# Antibody Fv variants against a bacterial four helix bundle protein

The target was a bacterial four helix bundle protein: MVYKFEKLEVWQKALDYADRIHEVADVLPSHEKYGLRSQITRAANSVALNIAEGSTSQSDDEQARFLGMAIRSLVETIACLHLIKRREYLSDPESLRDAYRASRPLFAQLQAFRSSLTGSDDSSVKEEQGLYDAEGDVPF

Starting Fv, with VH and VL each numbered sequentially: VH: QVQLQESGPGLVKPSQTLSLTCSFSGFSLSTPLVGVGWIRQPSGKGLEWLAHIYYNDNKAYNPSLKSRLTISKDTSKNQVSLKITSVTAADTAVYFCARILVNTRTLDSWGQGTLVTVSS VL: DIQMTQSTSSLSASVGDRVTITCRASQSIHFLLNWYQQKPGKAVKLLIYWANTLESGVPSRFSGSGSGTDYTLTISSLQQEDFATYFCQQILTNYWTFGQGTKLEIK

Folding the sequences together gives this model.
Amino acid sequence: MVYKFEKLEVWQKALDYADRIHEVADVLPSHEKYGLRSQITRAANSVALNIAEGSTSQSDDEQARFLGMAIRSLVETIACLHLIKRREYLSDPESLRDAYRASRPLFAQLQAFRSSLTGSDDSSVKEEQGLYDAEGDVPF
Amino acid sequence: QVQLQESGPGLVKPSQTLSLTCSFSGFSLSTPLVGVGWIRQPSGKGLEWLAHIYYNDNKAYNPSLKSRLTISKDTSKNQVSLKITSVTAADTAVYFCARILVNTRTLDSWGQGTLVTVSS
Amino acid sequence: DIQMTQSTSSLSASVGDRVTITCRASQSIHFLLNWYQQKPGKAVKLLIYWANTLESGVPSRFSGSGSGTDYTLTISSLQQEDFATYFCQQILTNYWTFGQGTKLEIK
């Protein structure tokens, strides 16, 4: 017998994303141990943990709130990727680009799942959650 | 093992109401994060989504057909029904029902389909 | 309303060929796209969801790719059992739409 959240595909994708973030974090300098390294890894883990906690919710609205928290944690990791790029900690930023590329489908999947629970207008959800037509290009 | 089976009248006269029933086993609409959808396919043509209903009674209808469609569920009977009013020859098609996984928005198990012909 | 276009209605290919089927959306759908296979006399089968995630039990010769408005299904080495009609489906909105299908025929 497995727990309900273990069958959620978006949770499995969140684990894969956290692995990519930890690869980025592992190469940050030691002075970031309690700064950006801690912040980005905690946020990445929180994506998966919020999905899991939301799966035990007694209502769809509560599960949707946990998915909202997962989405905010994902956005925090994306902001951290930008901060890491600006500090030029990586001589080859390809791991940053890989993480950013992986974040986009996960963001869309979390939003689609959340909107299915609430019955929200999917077009409105896209615009409210900051998805725009700038696609394909990684900003760094 | 998940199975879905469509049943319908086979032949319907124009202007009448088409009623379809999806009977399924291997899952229940009392289970969270599942649903049932209806899709049709006119002969030699593509697939057209019609409507779906989720475990929590959330529904959606194809906007081009919405005034003619009604979807409902009977959770205790493991059945989902679709009604299409005021049918015309354009409604002649094979009608499928399929299970929806709500978390991925996938039609992961389909019935074999039932042909409905609209003819005088 | 999001329109899905499969510009090629049929393709002819031989066993062993690499086959690519394309699907274009009228607006960005952000990887929220599924692929299905339909054979005569058989139930429609889900192949790929979220643009590139392979459904359990689907052979690894199938793969999906794409972003934004342009998506592809690739069969790396065509087998006899792969002759079928293939449909893409957008799932971005609550009003799902399918492409018109691409029939893959034996040459």
């Amino acid at each position: 017998m497995v727990y309900k959240f273990e069958k959620l595909e978006v949770w499995q994708k969140a684990l894969d994303y956290a692995d990519r973030i930890h690869e980025v974090a592992d190469v940050l300098p030691s002075h970031e141990k309690y700064g950006l390294r801690s912040q980005i890894t905690r946020a990445a883990n929180s994506v998966a943990l919020n999905i899991a906690e939301g799966s035990t919710s007694q209502s769809d609205d509560e599960q949707a709130r946990f998915l909202g928290m997962a989405i905010r944690s994902l956005v925090e990791t994306i902001a951290c990727l930008h901060l890491i790029k600006r500090r030029e900690y990586l001589s080859d930023p390809e791991s940053l680009r890989d993480a950013y590329r992986a974040s986009r489908p996960l963001f869309a999947q979390l939003q689609a799942f959340r909107s299915s629970l609430t019955g929200s207008d999917d077009s409105s959800v896209k615009e409210e959650q900051g998805l725009y037509d700038a696609e394909g290009d990684v900003p760094f | 093992q998940v199975q879905l089976q469509e049943s319908g009248p086979g032949l319907v006269k124009p202007s009448q109401t088409l009623s379809l029933t999806c009977s399924f086993s291997g899952f229940s609409l009392s289970t969270p994060l599942v649903g049932v959808g209806w899709i049709r396919q006119p002969s030699g043509k593509g697939l057209e989504w019609l409507a779906h209903i989720y475990y929590n009674d959330n529904k959606a209808y194809n906007p081009s057909l919405k005034s003619r469609l009604t979807i409902s569920k009977d959770t205790s009977k493991n059945q989902v029904s679709l009604k299409i009013t005021s049918v015309t020859a354009a409604d002649t098609a094979v009608y499928f029902c399929a299970r929806i996984l709500v978390n991925t928005r996938t039609l992961d198990s389909w019935g074999q389909g039932t042909l409905v012909t609209v003819s005088s | 309303d999001i329109q899905m276009t499969q510009s090629t209605s049929s393709l002819s290919a031989s066993v062993g060929d690499r086959v690519t089927i394309t699907c274009r959306a009228s607006q960005s759908i952000h990887f929220l796209l599924n692929w299905y296979q339909q054979k005569p006399g058989k139930a429609v089968k889900l192949l790929i969801y979220w643009a590139n995630t392979l459904e359990s039990g689907v052979p690894s010769r199938f793969s999906g790719s794409g972003s934004g408005t342009d998506y592809t299904l690739t069969i790396s080495s065509l087998q006899q059992e792969d002759f079928a009609t293939y449909f893409c489906q957008q799932i971005l909105t609550n009003y799902w739409t399918f492409g018109q299908g691409t029939k893959l025929e034996i040459k």

All structures and effects on binding described here were computed by a predictive model, and none was measured in a laboratory.

1. The first substitution, VL H30→D, replaced a CDR-L1 histidine that only grazed target A108, Y132 and E135. It was predicted to boost binding, and the variant replaced the starting Fv as the reference. The aspartate formed a salt bridge with target R104, while several contacts elsewhere shifted. A compact polar side chain probably suited this spot beside the arginine better than the histidine ring.

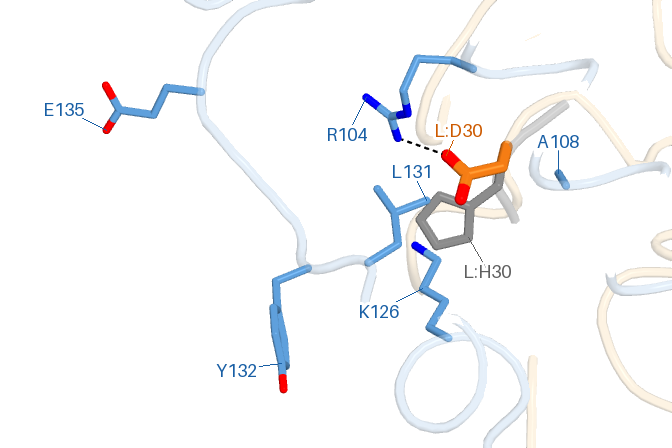
VL H30→D, with the old side chain in gray, the new one in orange and target residues including R104, A108, Y132 and E135 in blue. Here and below, any dashes link polar atoms that lie close in one sampled model; some don't hold up in repeat predictions, and the text doesn't count them.

2. VH N103→Q lengthened a CDR-H3 residue that hydrogen-bonded to target E9 and rested against F113. The calculation favored it, and it joined the reference. The glutamine lay against target L8, E9 and F113 and hydrogen-bonded to the backbone of E9 and V10. Its extra methylene likely brought the amide within reach of the main chain.

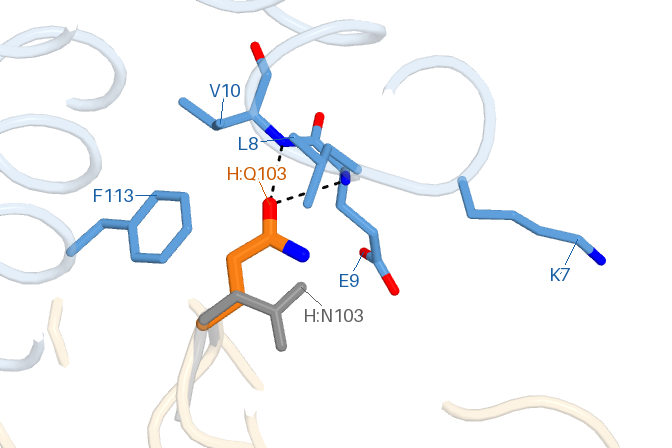
VH N103→Q with target K7, L8, E9, V10 and F113.

3. VL D30→N and VL T53→S altered the partner of target R104 and a CDR-L2 residue that brushed target K13. The pair ranked about level with the reference and was not kept. The salt bridge gave way to faint contacts, and the serine stayed marginal. Unless the two substitutions offset each other, a neutral amide could apparently stand in for the aspartate.

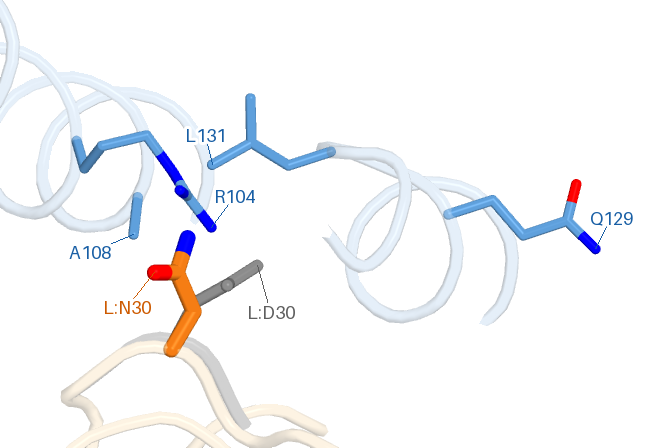
VL D30→N with target R104, A108, Q129 and L131.

4. VH R105→K replaced a CDR-H3 arginine that lay against target A112 and hydrogen-bonded to its backbone, as well as to S115 and S116. The variant was predicted to bind more weakly and was dropped. Lysine preserved the charge and the packing, but of those bonds only the one to S116. Its single amine probably could not span the partners reached by the broad guanidinium group.

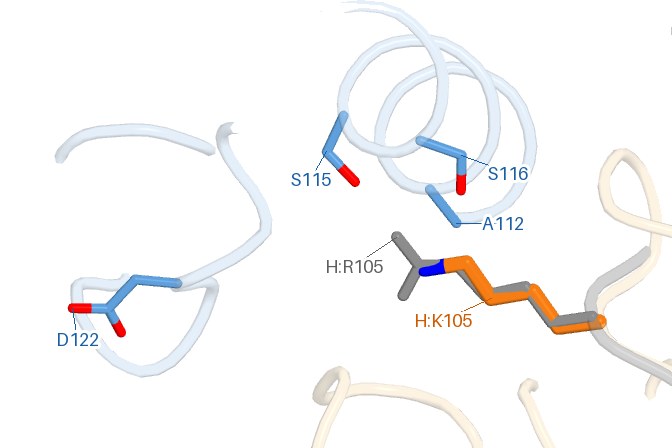
VH R105→K with target A112, S115, S116 and D122.

5. VL Y49→K changed a framework tyrosine that both touched and hydrogen-bonded to target E9. Predicted binding was essentially unchanged, and the reference stood. The lysine stayed against E9 and formed a salt bridge with it, which suggested an even trade of one polar interaction for another.

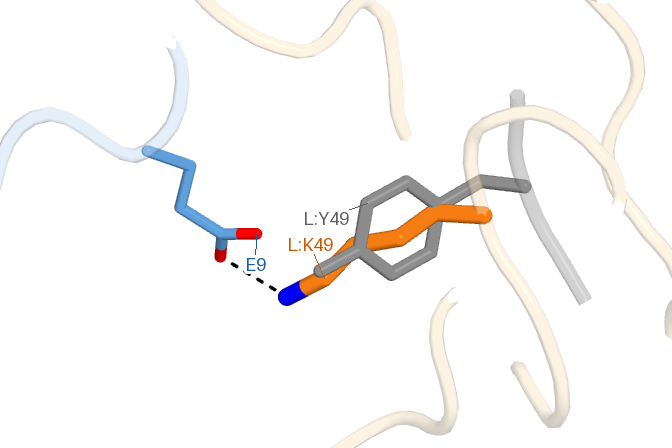
VL Y49→K with target E9.

6. VH R105→I put a branched hydrocarbon in place of the arginine bonded to target A112, S115 and S116. It ranked far lower and was discarded. No reliable pose emerged, so the new contacts were unknown, but the isoleucine side chain's inability to hydrogen-bond was a plausible cause.

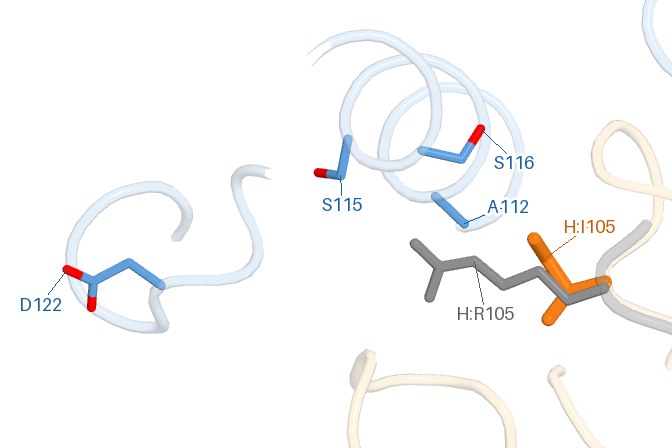
VH R105→I with target A112, S115, S116 and D122.

7. This trial combined VL D30→A with VL W50→R. The aspartate had paired with target R104, and the CDR-L2 tryptophan had covered target E9, K13 and Q109. The calculation strongly disfavored the combination, and neither substitution was kept. Alanine lost the salt bridge. The arginine made its own with E9 and hydrogen-bonded to Q109, but placed a positive charge near K13. Repulsion and the missing aromatic surface may have outweighed the new bonds, although the alanine's share could not be separated.

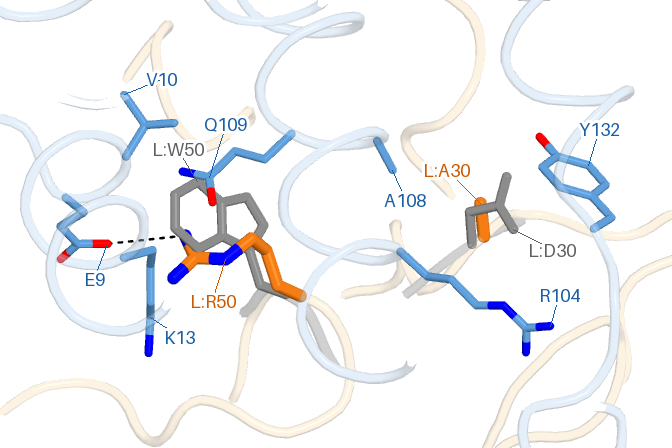
VL W50→R and VL D30→A with target residues including E9, K13, R104 and Q109.

8. VL L32→F enlarged a CDR-L1 leucine seated against target A108 and Q109. It was predicted to diminish binding sharply, so leucine stayed. The phenylalanine contacted target A108 and A112 but no longer Q109. The rigid ring was perhaps too bulky to settle against this stretch of helix as leucine had.

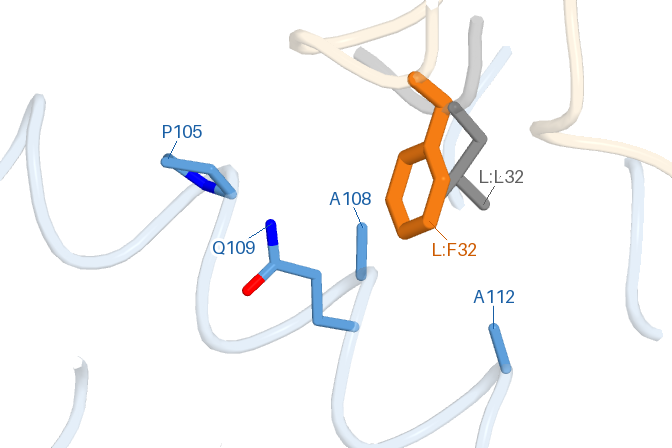
VL L32→F with target P105, A108, Q109 and A112.

9. VH V102→I and VH T104→G changed two CDR-H3 residues in light contact with target S116 and E9, respectively. The variant ranked lower and was set aside. Isoleucine still only skimmed S116, and glycine had no lasting contact. These small differences explained little, though glycine may have made the loop more flexible.

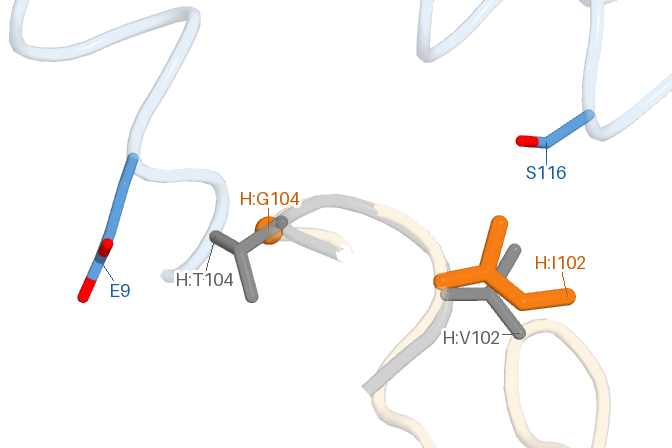
VH V102→I and VH T104→G with target E9 and S116.

10. VH V102→Y was paired with VL Y49→L. The valine had grazed target S116, and the VL tyrosine had hydrogen-bonded to target E9. This variant was predicted to bind much more weakly, leaving the reference in place. The new VH tyrosine leaned on S116 and bonded to its backbone, but the leucine scarcely reached E9, and VH Q103 lost its bond to the E9 backbone. A loosened hold around E9 was a likely cause, though neither substitution was tested alone.

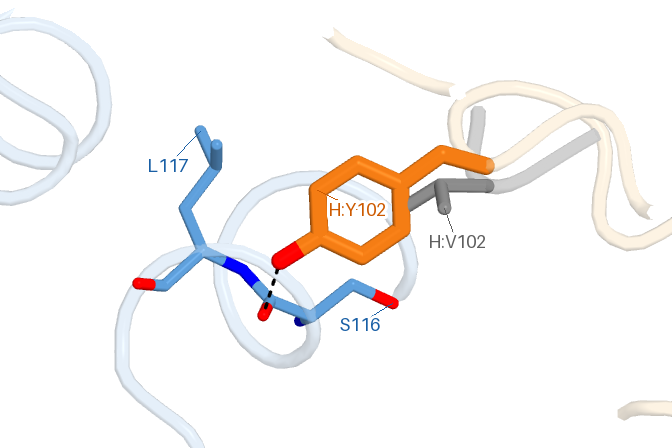
VH V102→Y with target S116 and L117.

11. VL F31→G and VL T53→N replaced a CDR-L1 ring resting on target P105 and the threonine at the edge of target K13. Together they were predicted to boost binding, and both entered the reference. Glycine made no stable contact, the asparagine hydrogen-bonded to K13, and VL D30 added packing against target R104. The gain could have come from the asparagine's longer reach, from more room for CDR-L1 to settle, or from both.

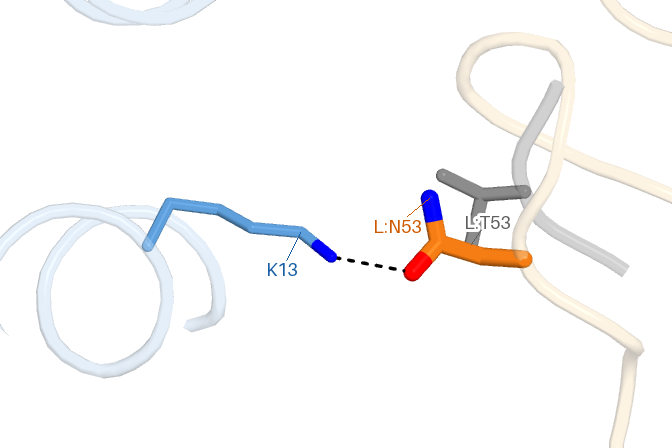
VL T53→N with target K13.

12. VH R105→P exchanged the arginine engaging target A112, S115 and S116 for proline. The substitution was heavily disfavored by the calculation and was not adopted. Proline held no persistent contact, and neighboring VH T104 lost its packing against target E9. Besides removing the hydrogen bonds, the constrained ring may have distorted CDR-H3.

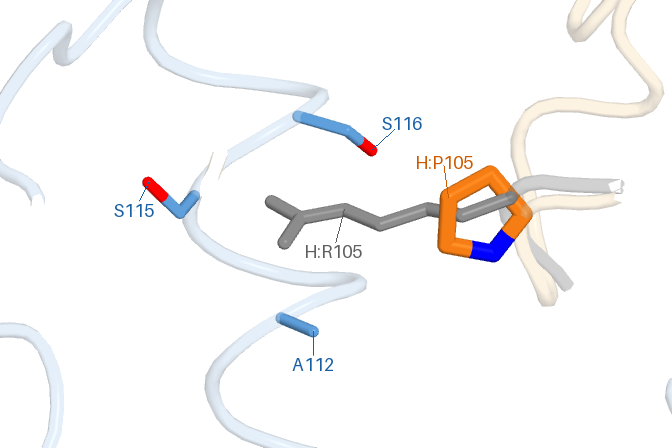
VH R105→P with target A112, S115 and S116.

13. VL L92→I reshaped a CDR-L3 residue that hardly met target A108. The calculation showed no clear preference, so leucine was retained. Isoleucine made only glancing contact with target V125 and E128, as might be expected of a peripheral position.

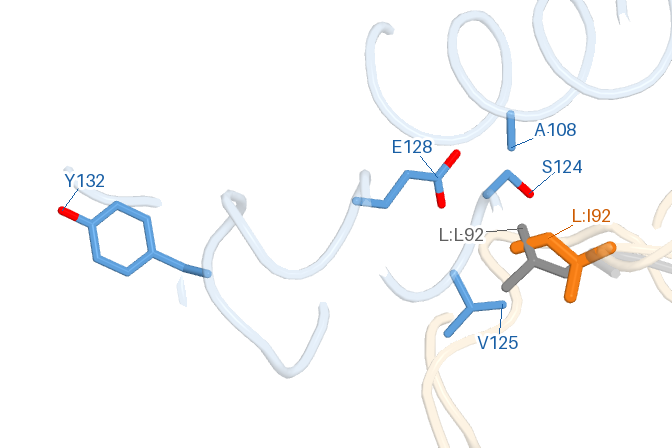
VL L92→I with target residues including A108, V125 and E128.

14. VH R105→F placed an aromatic ring where arginine had bonded to target A112, S115 and S116. The variant ranked far below the reference and was dropped. It could not be placed on the target with confidence. Bulk alone apparently did not make up for the arginine's hydrogen bonds.

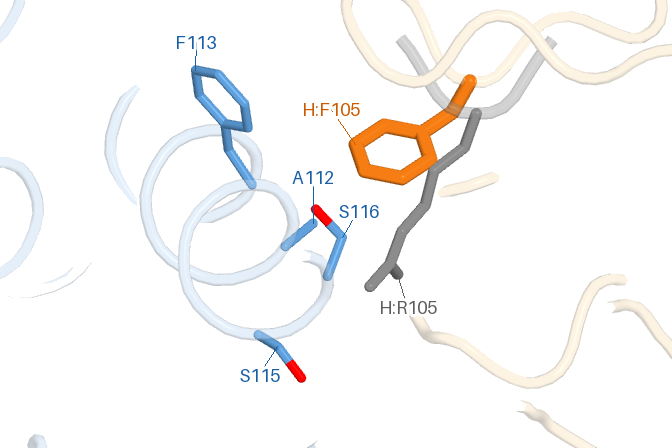
VH R105→F with target A112, F113, S115 and S116.

The best design overall was the reference from trial 11, carrying VH N103→Q, VL H30→D, VL F31→G and VL T53→N. Its interface was modelled with confidence, and it was predicted to bind much more tightly than the starting Fv.

Final Fv: VH: QVQLQESGPGLVKPSQTLSLTCSFSGFSLSTPLVGVGWIRQPSGKGLEWLAHIYYNDNKAYNPSLKSRLTISKDTSKNQVSLKITSVTAADTAVYFCARILVQTRTLDSWGQGTLVTVSS VL: DIQMTQSTSSLSASVGDRVTITCRASQSIDGLLNWYQQKPGKAVKLLIYWANNLESGVPSRFSGSGSGTDYTLTISSLQQEDFATYFCQQILTNYWTFGQGTKLEIK

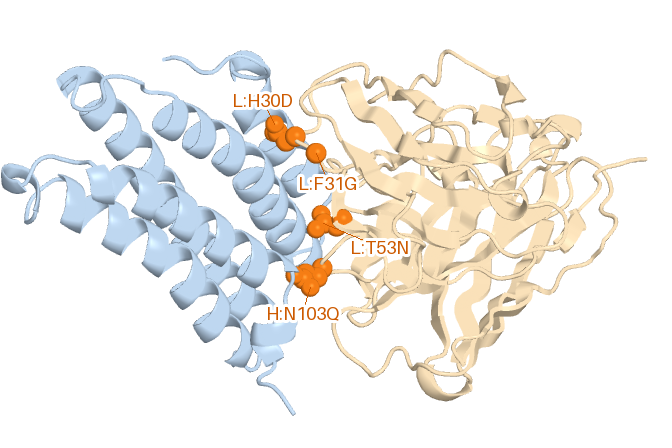
The final complex, with the target in pale blue, the Fv in pale orange and the side chains that differ from the start as orange spheres.

Against this target, the predictions favored a CDR-H3 with long hydrogen-bonding side chains: arginine at VH 105 for target A112, S115 and S116, and glutamine at VH 103 for the backbone of target E9 and V10. In VL they favored leucine at 32 against target A108 and Q109, and a small polar residue such as aspartate at 30 beside target R104. VL 49 accepted tyrosine or lysine as a partner for target E9. Support for tryptophan at VL 50, and for glycine at VL 31 with asparagine at VL 53, came only from paired substitutions. VH L33 on target F113, and VH Y55 and N56 on target D60, also formed part of the interface but were never varied.

The predictions disfavored every replacement tried for VH R105, even lysine, as well as phenylalanine at VL 32. On the less certain evidence of paired trials, they also argued against a positive charge at VL 50 near target K13, a nonpolar residue at VL 49, and larger residues at VH 102 or glycine at VH 104.